Designing a minibinder against an Anaerotruncus head-tail adaptor protein

The target is a head-tail adaptor protein from Anaerotruncus, or possibly one domain of it: MLNVANLVIDPAFAQNISLYRSSGKWDKGKFISNPPEQLTIIGSVQPAGEKDTIMTPQGNQIQAEVAVYSNSVIHTTRAGNDPGLSDEIEWSGARYRVMRVEDWHDFGYYKALCVRKAGGQ

The starting binder is an 84-residue helical miniprotein: SELDKIIEEGLEALRKAKPDRSDLELAEILEDMINLVIGLTPYLMVKKGLMTEEEGPKEVKELLKIVSRKFKKVKARIKKEENQ

The two are predicted to dock like this:
């Protein structure tokens, strides 16, 4: 089994995942965002495993709530040439923010670890 | 157990396929693959009306705990071998 993409894009398993992506620019240390773009990616959204932890800015590890497996690129907050905010996904009536992305593209997938947004939609 | 066999056979197959990856990386990938398959099954059952949307995530979480315990032992063994 060398390519996980075959599992997540197969019509029997594939989920359409609503994804919200914000791009923009940094101005004087402040992010000025463009209007959010709504995208659909193909993959699997499921509860995160116990190994799926996220490092906070304070240096603490917390448990991710949701894992997304997809062959599409998923973004966290980024600076540089293509700046933007973390992607958000919609699952089970709630909005989740992508906190960490693992690049396993040589196995056919990206893995996004997400937490529920405050004020949950 | 059957899960133990799946893990050992899976690691051997991954070593042959990706000999340039560390055993610890391969264990992380294999755990992801197993967790993904576990999560896909209840999704299919909900889709076919055999399980409610609320029941699926609960069953997945319980199975993921079992997988995590197995992989903690595997990863600990690998780290010990690497620290020789």
């Amino acid at each position: 089994m060398l390519n996980v993409a075959n599992l997540v894009i197969d019509p029997a398993f594939a989920q359409n995942i609503s994804l919200y992506r914000s791009s923009g620019k940094w101005d004087k240390g402040k992010f000025i965002s463009n209007p959010p773009e709504q995208l659909t990616i193909i993959g699997s959204v499921q509860p995160a495993g116990e190994k799926d932890t996220i490092m906070t800015p304070q240096g603490n590890q917390i448990q991710a709530e949701v894992a997304v497996y997809s062959n599409s690129v998923i973004h966290t907050t980024r600076a540089g040439n293509d700046p933007g905010l973390s992607d958000e996904i919609e699952w089970s009536g709630a909005r989740y923010r992508v906190m960490r992305v693992e690049d396993w593209h040589d196995f056919g997938y990206y893995k996004a670890l997400c937490v529920r947004k405050a004020g949950g939609q | 157990s059957e899960l133990d066999k799946i893990i050992e056979e899976g690691l051997e197959a991954l070593r042959k396929a990706k000999p340039d990856r560390s055993d610890l990386e391969l264990a992380e990938i294999l755990e992801d693959m197993i967790n993904l398959v576990i999560g896909l099954t209840p999704y299919l059952m909900v889709k076919k009306g055999l399980m409610t949307e609320e029941e699926g995530p609960k069953e997945v979480k319980e199975l993921l705990k079992i997988v995590s315990r197995k992989f903690k032992k595997v990863k600990a063994r690998i780290k010990k071998e690497e620290n020789q």

Every structure and effect here comes from comparing computer predictions, and none has been measured.

The site combines a hydrophobic stretch (target L2, V4, L7, V8 and F13), an aromatic cluster (W104, F107 and Y109) and a charged patch (E50, K51, D52, E102 and K111). The binder's second helix lies across all three. Its first helix and the following loop reach target L2, D106 and F107, while its third helix runs along target P47 to E50. Each round makes several swaps in the reference, meaning the best design so far. Swaps always name binder residues.

Round 1. Is E31Y/D32Y/G39I good or bad for binding? Prediction: very bad. In the reference, binder D32 forms salt bridges with target K51 and K111 and a hydrogen bond with Y109. Binder E31 also rests against target K51, and G39 grazes target Q46. The swaps remove two negative charges and add three bulky side chains along one helix. The variant has no reliable pose, so lost charge pairing and crowding are only plausible explanations.

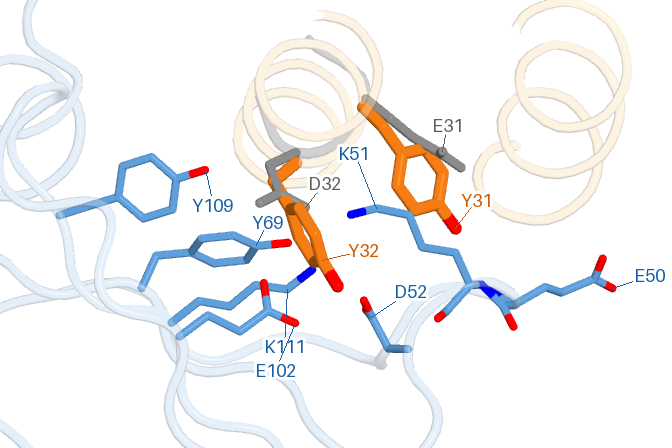
D32Y and E31Y are laid onto the reference's pose near target K51, Y109 and K111, with old side chains gray, new ones orange and target residues blue. Throughout, dashed lines are the polar contacts of just the one model drawn; the text goes by what most predictions agree on, which may be fewer bonds.

Round 2. Should L14Y/L26M/E31H bind the target worse than the reference? Prediction: yes, worse. Binder L14 and L26 only brush target F107. The new Y14 lies against target L2 and F107 and hydrogen bonds to the M1 backbone, while M26 makes no lasting contact. Binder H31 still meets target K51, but without glutamate's negative charge. That loss may matter, though the contacts offer no clear cause.

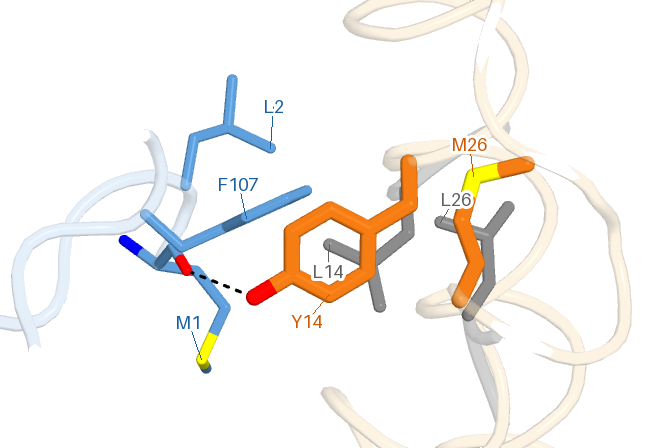
L14Y and L26M are shown with target M1, L2 and F107.

Round 3. True or false: N35T/K75R makes the binder weaker. Prediction: true. Binder N35 lightly touches target Q46, K51 and Y69, and T35 keeps only the Q46 and Y69 contacts. Binder R75 leans more closely on target K51 than the lysine did. Further away, binder Y43 loses target Q15, and V60 and K61 lose target P47, which suggests the helices sit less snugly.

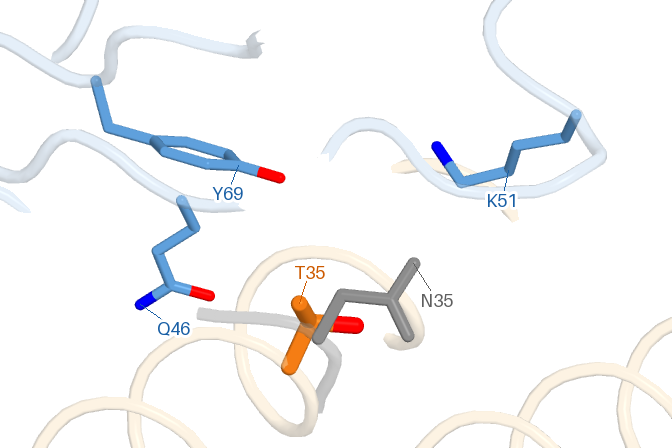
N35T is shown with target Q46, K51 and Y69.

Round 4. Does R21L/D32F help or hurt binding? Prediction: it hurts badly. Binder R21, in the loop, lies against target W104 and F107 and forms a salt bridge with D106. Leucine cannot make that bridge, and phenylalanine cannot replace the polar bonds of binder D32. No trustworthy pose emerges. Both variants lacking D32 have now fared this way, which casts suspicion on putting a ring beside two target lysines.

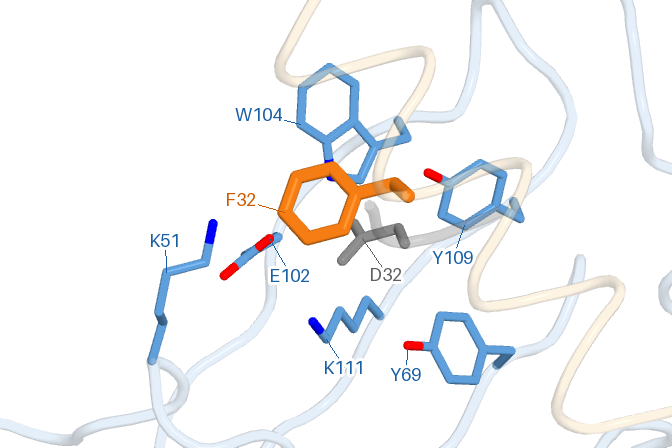
D32F is shown with target K51, Y69, Y109 and K111.

Round 5. Would E28L/K75R be expected to bind worse than the reference? Prediction: no, about the same. Binder L28 trades glutamate's salt bridge with target K51 for simple contact with that lysine, and R75 only skims it, as K75 did. This salt bridge therefore looks dispensable. K75R passes without evident harm here, making N35T the likelier cause of the decline in round 3. The reference stays.

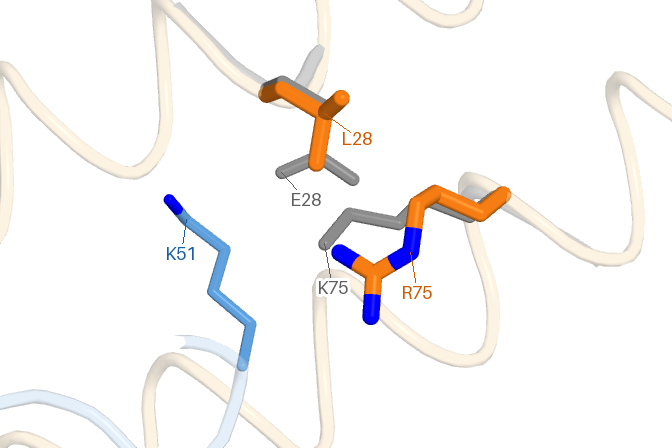
E28L and K75R are shown with target K51.

Round 6. True or false: I29L/L36Y/L44I weakens binding. Prediction: false; it barely shifts. Binder L29 still meets target W104, F107 and Y109, and I44 still meets target F13. Binder Y36 keeps leucine's contacts with target L7, V8 and Y69, and adds hydrogen bonds to the L7 backbone and, through its own backbone, to Q46. Losses elsewhere, including the bond from binder K18 to the target D106 backbone, may offset these gains. The swaps are not kept.

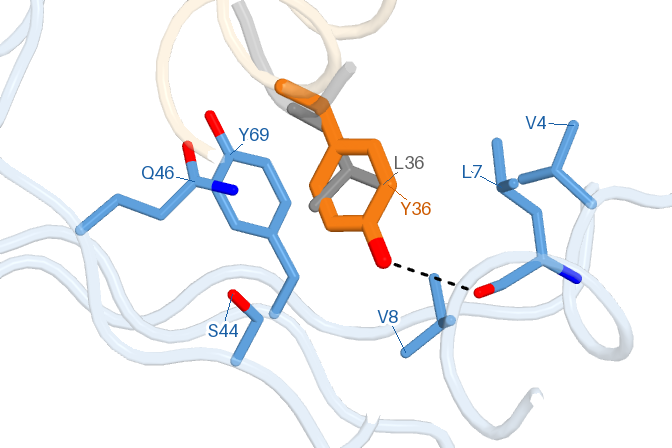
L36Y is shown with target L7, V8, Q46 and Y69.

Round 7. Good or bad for binding: L14F/E28K/L40I? Prediction: bad. Binder F14 now rests on target L2, while I40 keeps target F13 but loses L7. Binder K28 replaces the salt bridge to target K51 with a faint contact between like charges, and binder S68 loses its hydrogen bond to target E50. Since leucine was tolerated at position 28, any harm there probably comes from adding positive charge more than from losing the bridge.

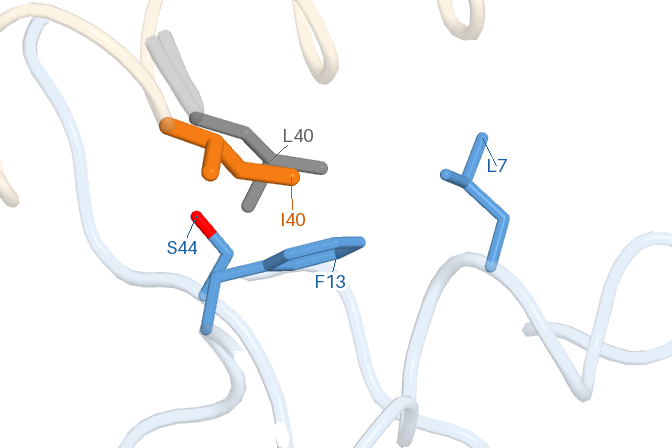
L40I is shown with target L7, F13 and S44.

Round 8. Should G39N/K75E bind less well than the reference? Prediction: yes, far less well. Binder G39 and K75 only graze target Q46 and K51, respectively, yet the variant has no dependable pose. Those slight contacts do not explain the result. Glycine may leave room for the helix to approach closely, which would also fit round 1, but the charge reversal at position 75 could contribute.

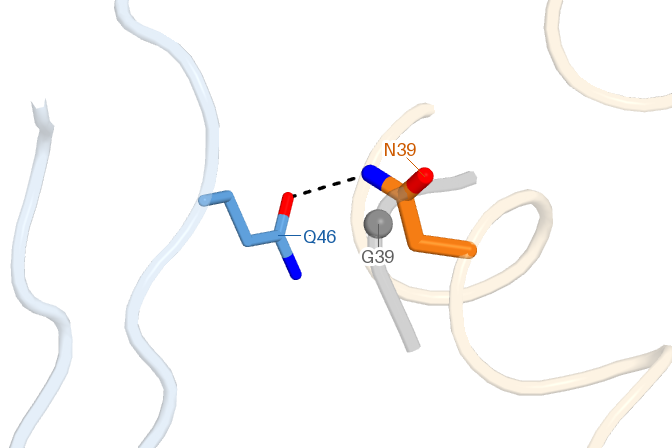
G39N is shown with target Q46.

Round 9. True or false: A17E/P57I makes a weaker binder. Prediction: false, it makes a stronger one. Binder position 17 moves its contact from target L2 to M1. Where binder P57 hardly reached target P47 and W91, I57 settles against W91, and nearby binder E53 gains a hydrogen bond to target S92. Isoleucine offers the tryptophan more hydrophobic surface, and removing proline may steady the third helix. Both swaps enter the new reference.

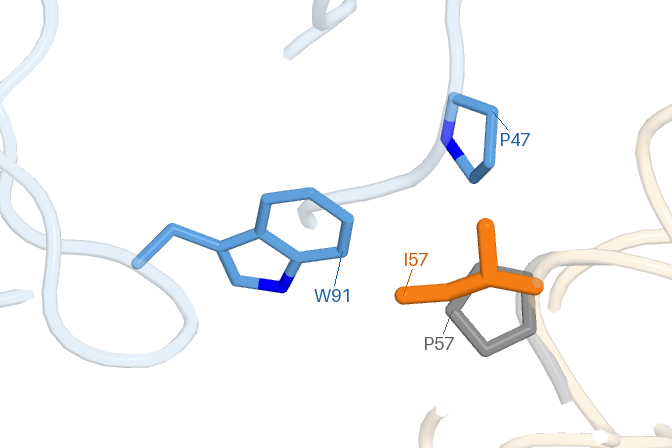
P57I is shown with target P47 and W91.

Round 10. Is R21I/L44A good or bad for binding? Prediction: good. Binder I21 gives up target W104 and the salt bridge to D106 but stays on F107. The smaller binder A44 still touches target F13. Meanwhile, binder L14 closes in on target L2 and F107, and the binder N35 backbone bonds to target Q46. Smaller side chains may let the binder sit closer. Arginine is evidently not required, which points further toward D32F in round 4. Both swaps are carried forward.

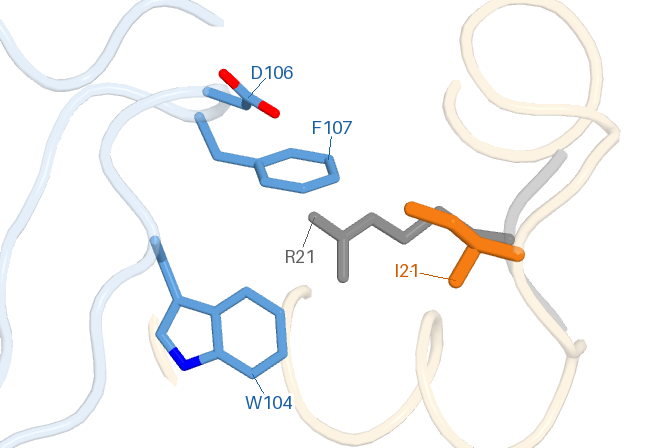
R21I is shown with target W104, D106 and F107.

Round 11. Should I29V/E31Y/K61W bind worse than the reference? Prediction: yes, much worse. Binder V29 keeps target W104 and F107, W61 keeps target P47, and Y31 extends from target K51 to D52. However, binder D32 loses its salt bridge with K51, and binder E17 and I21 lose target M1 and F107, respectively. The tyrosine may disturb the charge pairing next door, although it is never tested alone.

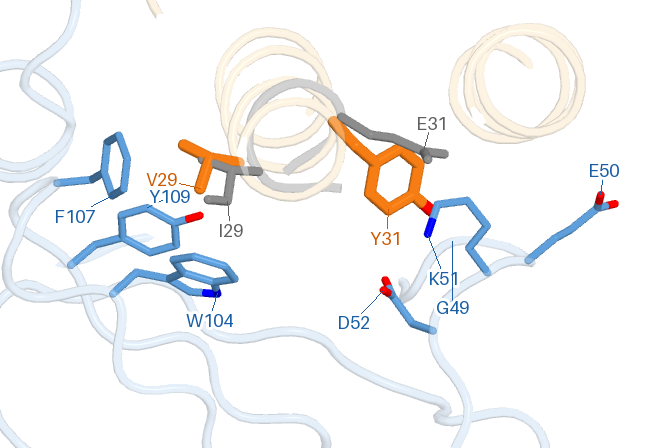
I29V and E31Y are shown with target K51, D52, W104 and F107.

Round 12. True or false: E17I/K18E/D32Q weakens binding. Prediction: true, and by a lot. In the reference, binder E17 touches target M1 and binder K18 touches target F107. The variant cannot be placed with confidence, so its contacts are unknown. Glutamine at position 32 can still form hydrogen bonds, but not salt bridges with target K51 and K111. Polarity alone may be insufficient there, though the other two swaps cloud that inference.

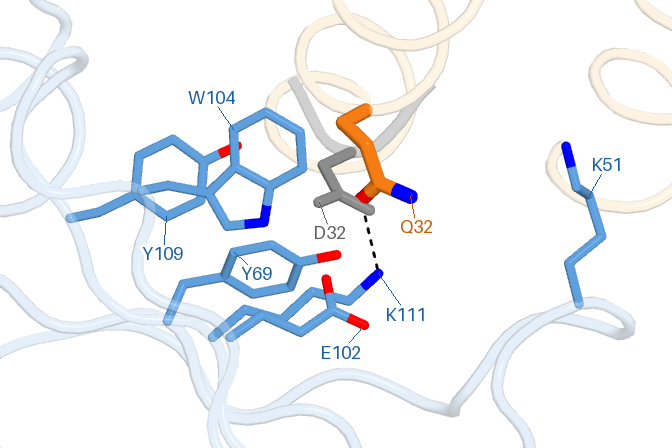
D32Q is shown with target K51, E102, Y109 and K111.

Round 13. What does A13E/I29V/P42A do for binding? Prediction: it improves it. Binder E13 reaches target L2, where alanine had no steady contact. Binder V29 holds target W104 and F107 as isoleucine did, and binder L26 joins it on F107. Neither P42 nor A42 has a lasting target contact, so any benefit there may come from a more regular second helix. I29V now looks an unlikely sole cause of the drop in round 11. All three swaps join the reference.

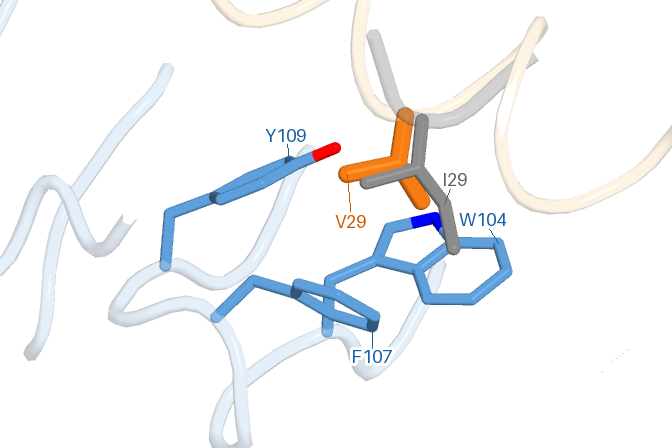
I29V is shown with target W104, F107 and Y109.

Round 14. Is K18E/L40Y/Y43H expected to bind worse than the reference? Prediction: no, about equally well. Binder E18 leaves target F107 for M1 and L2, bonding to the L2 backbone. Binder Y40 loses target L7 but hydrogen bonds to the backbone of target V8, G43 and S44. Binder H43 bonds to target Q15 while giving up F13 and A14. Binder L14 and M33 also lose target F107, so new polar bonds may merely compensate for lost hydrophobic contact. The reference is unchanged.

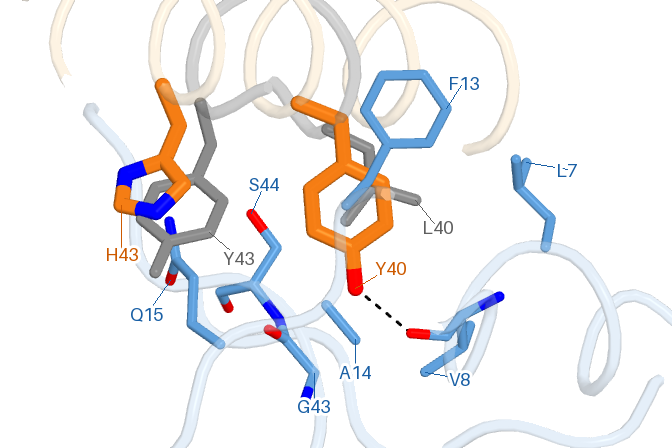
L40Y and Y43H are shown with target V8, F13, Q15, G43 and S44.

Round 15. True or false: E17I/K18Y/D32R makes the binder weaker. Prediction: true, far weaker. In the current reference, binder E17 hydrogen bonds to the backbone of target M1 and L2, whereas I17 has no steady contact. Binder Y18 stays on target F107. Binder R32 gains a salt bridge with target E102, but loses those with K51 and K111 and brings positive charge close to K111. This mixed patch seems to prefer an acid, although the first helix also loses its hold on target L2.

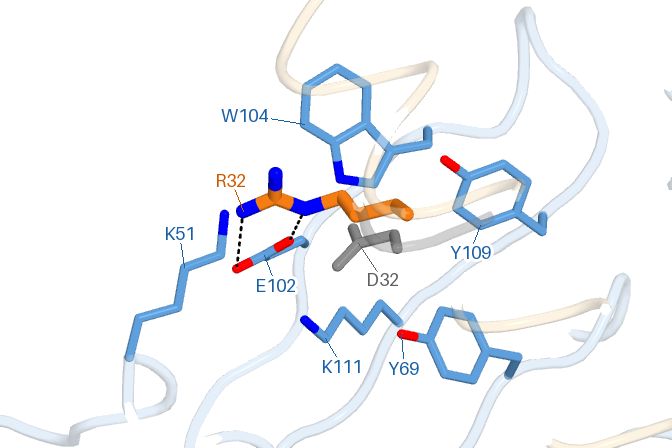
D32R is shown with target K51, E102, W104 and K111.

Round 16. Good or bad for binding: E17Y/V29L/M33D? Prediction: very bad. Tyrosine removes the binder E17 carboxylate from beside target M1 and L2. Binder V29 sits on target W104 and F107, where leucine was tolerated in round 6. Binder M33 lies among target L2, V4 and F107, a greasy setting that should suit aspartate poorly. Burying that charge is a likely problem, but the variant yields no credible pose to check.

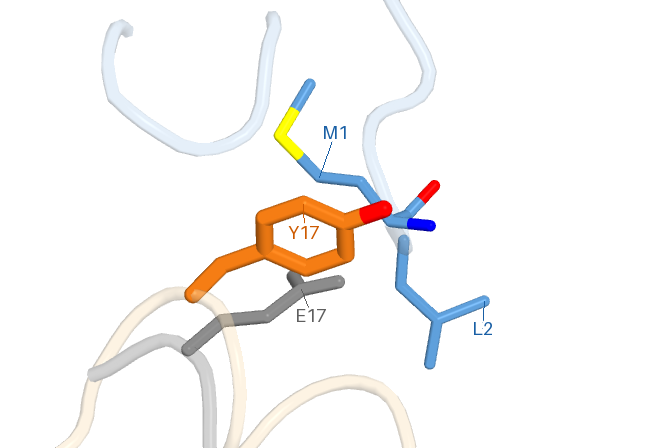
E17Y is laid onto the reference's pose beside target M1 and L2.

Round 17. Should E17L/N35L/A44L bind worse than the reference? Prediction: yes, worse. Binder L17 touches target L2 but cannot make glutamate's hydrogen bonds to the target backbone. Binder L35 keeps the bond to target Q46, which uses the binder's backbone. The restored binder L44 only brushes target A12 and F13, despite being larger than alanine. Binder L14 and M33 lose target F107 as well. The lost hydrogen bonds and a looser fit may both contribute.

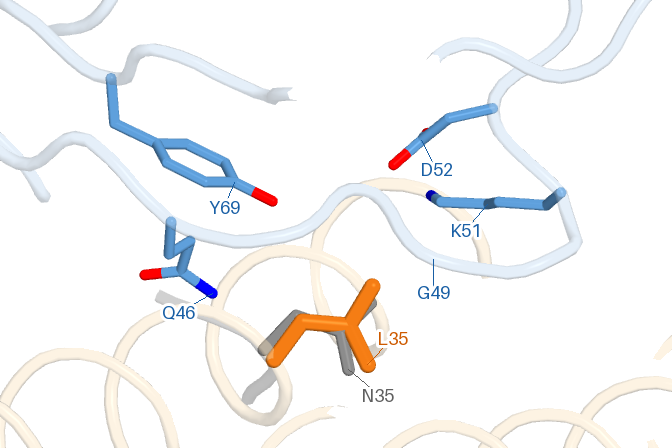
N35L is shown with target Q46, K51 and Y69.

Round 18. True or false: E28D/E53P weakens binding. Prediction: false; it hardly changes. Binder D28 preserves the salt bridge with target K51, though it sits near the like-charged E102. Binder P53 loses glutamate's hydrogen bond to target S92, suggesting that this bond adds little. The swaps are not adopted.

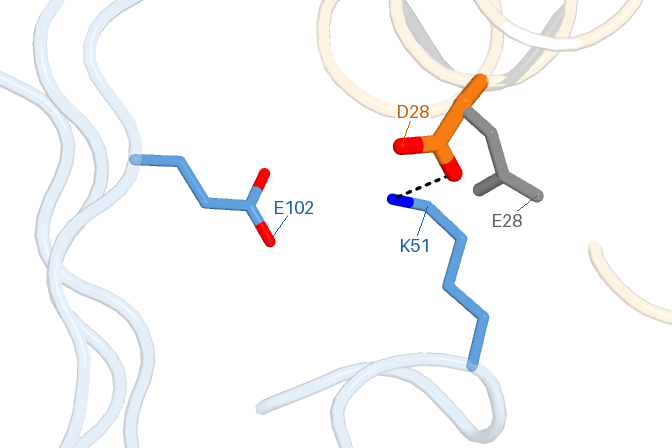
E28D is shown with target K51 and E102.

The best design is the one from round 13, which carries A13E/A17E/R21I/I29V/P42A/L44A/P57I. It has a confidently modelled interface and is predicted to bind far better than the starting design.

Its sequence is: SELDKIIEEGLEELRKEKPDISDLELAEVLEDMINLVIGLTAYAMVKKGLMTEEEGIKEVKELLKIVSRKFKKVKARIKKEENQ

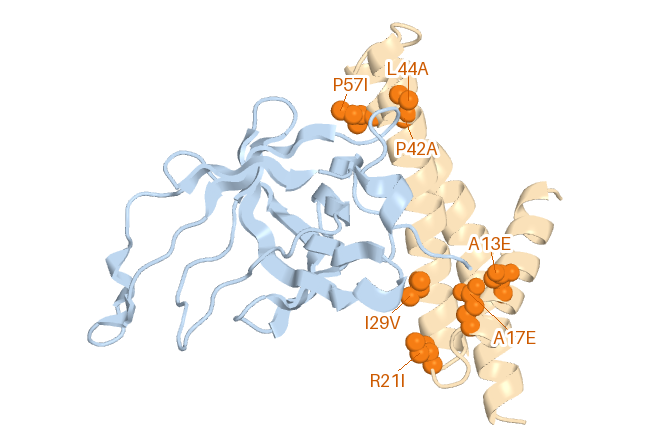
The final complex shows the target in pale blue and the binder in pale orange, with side chains that differ from the start as orange spheres.

What does this target want from a binder? Because the swaps came in groups, the clearest lessons are those that recur. The predictions favor aspartate at binder position 32, pairing with target K51 and K111 and bonding to Y109. Every variant that replaces it fares far worse. They also favor glutamate at binder 17, bonding to the backbone at the start of the target chain, and glutamate at binder 31, beside target K51. Binder 28 accepts either acid or leucine, but lysine looks unfavorable.

Around these polar contacts, the predictions favor mostly modest hydrophobic side chains. Binder L14, I21, L26, V29 and M33 gather around target F107 and its neighbors, L36 and L40 cover the hydrophobic stretch, and I57 meets target W91. Tyrosine is tolerated at binder 36 and 40 without net gain. The best design also has glutamate at 13, alanine at 44 and no proline at 42 or 57, though their separate contributions are unknown. The changes to avoid, each seen only alongside other swaps, are aromatic rings at binder 14, 31 or 32, an acid at 33, and replacement of N35 or G39.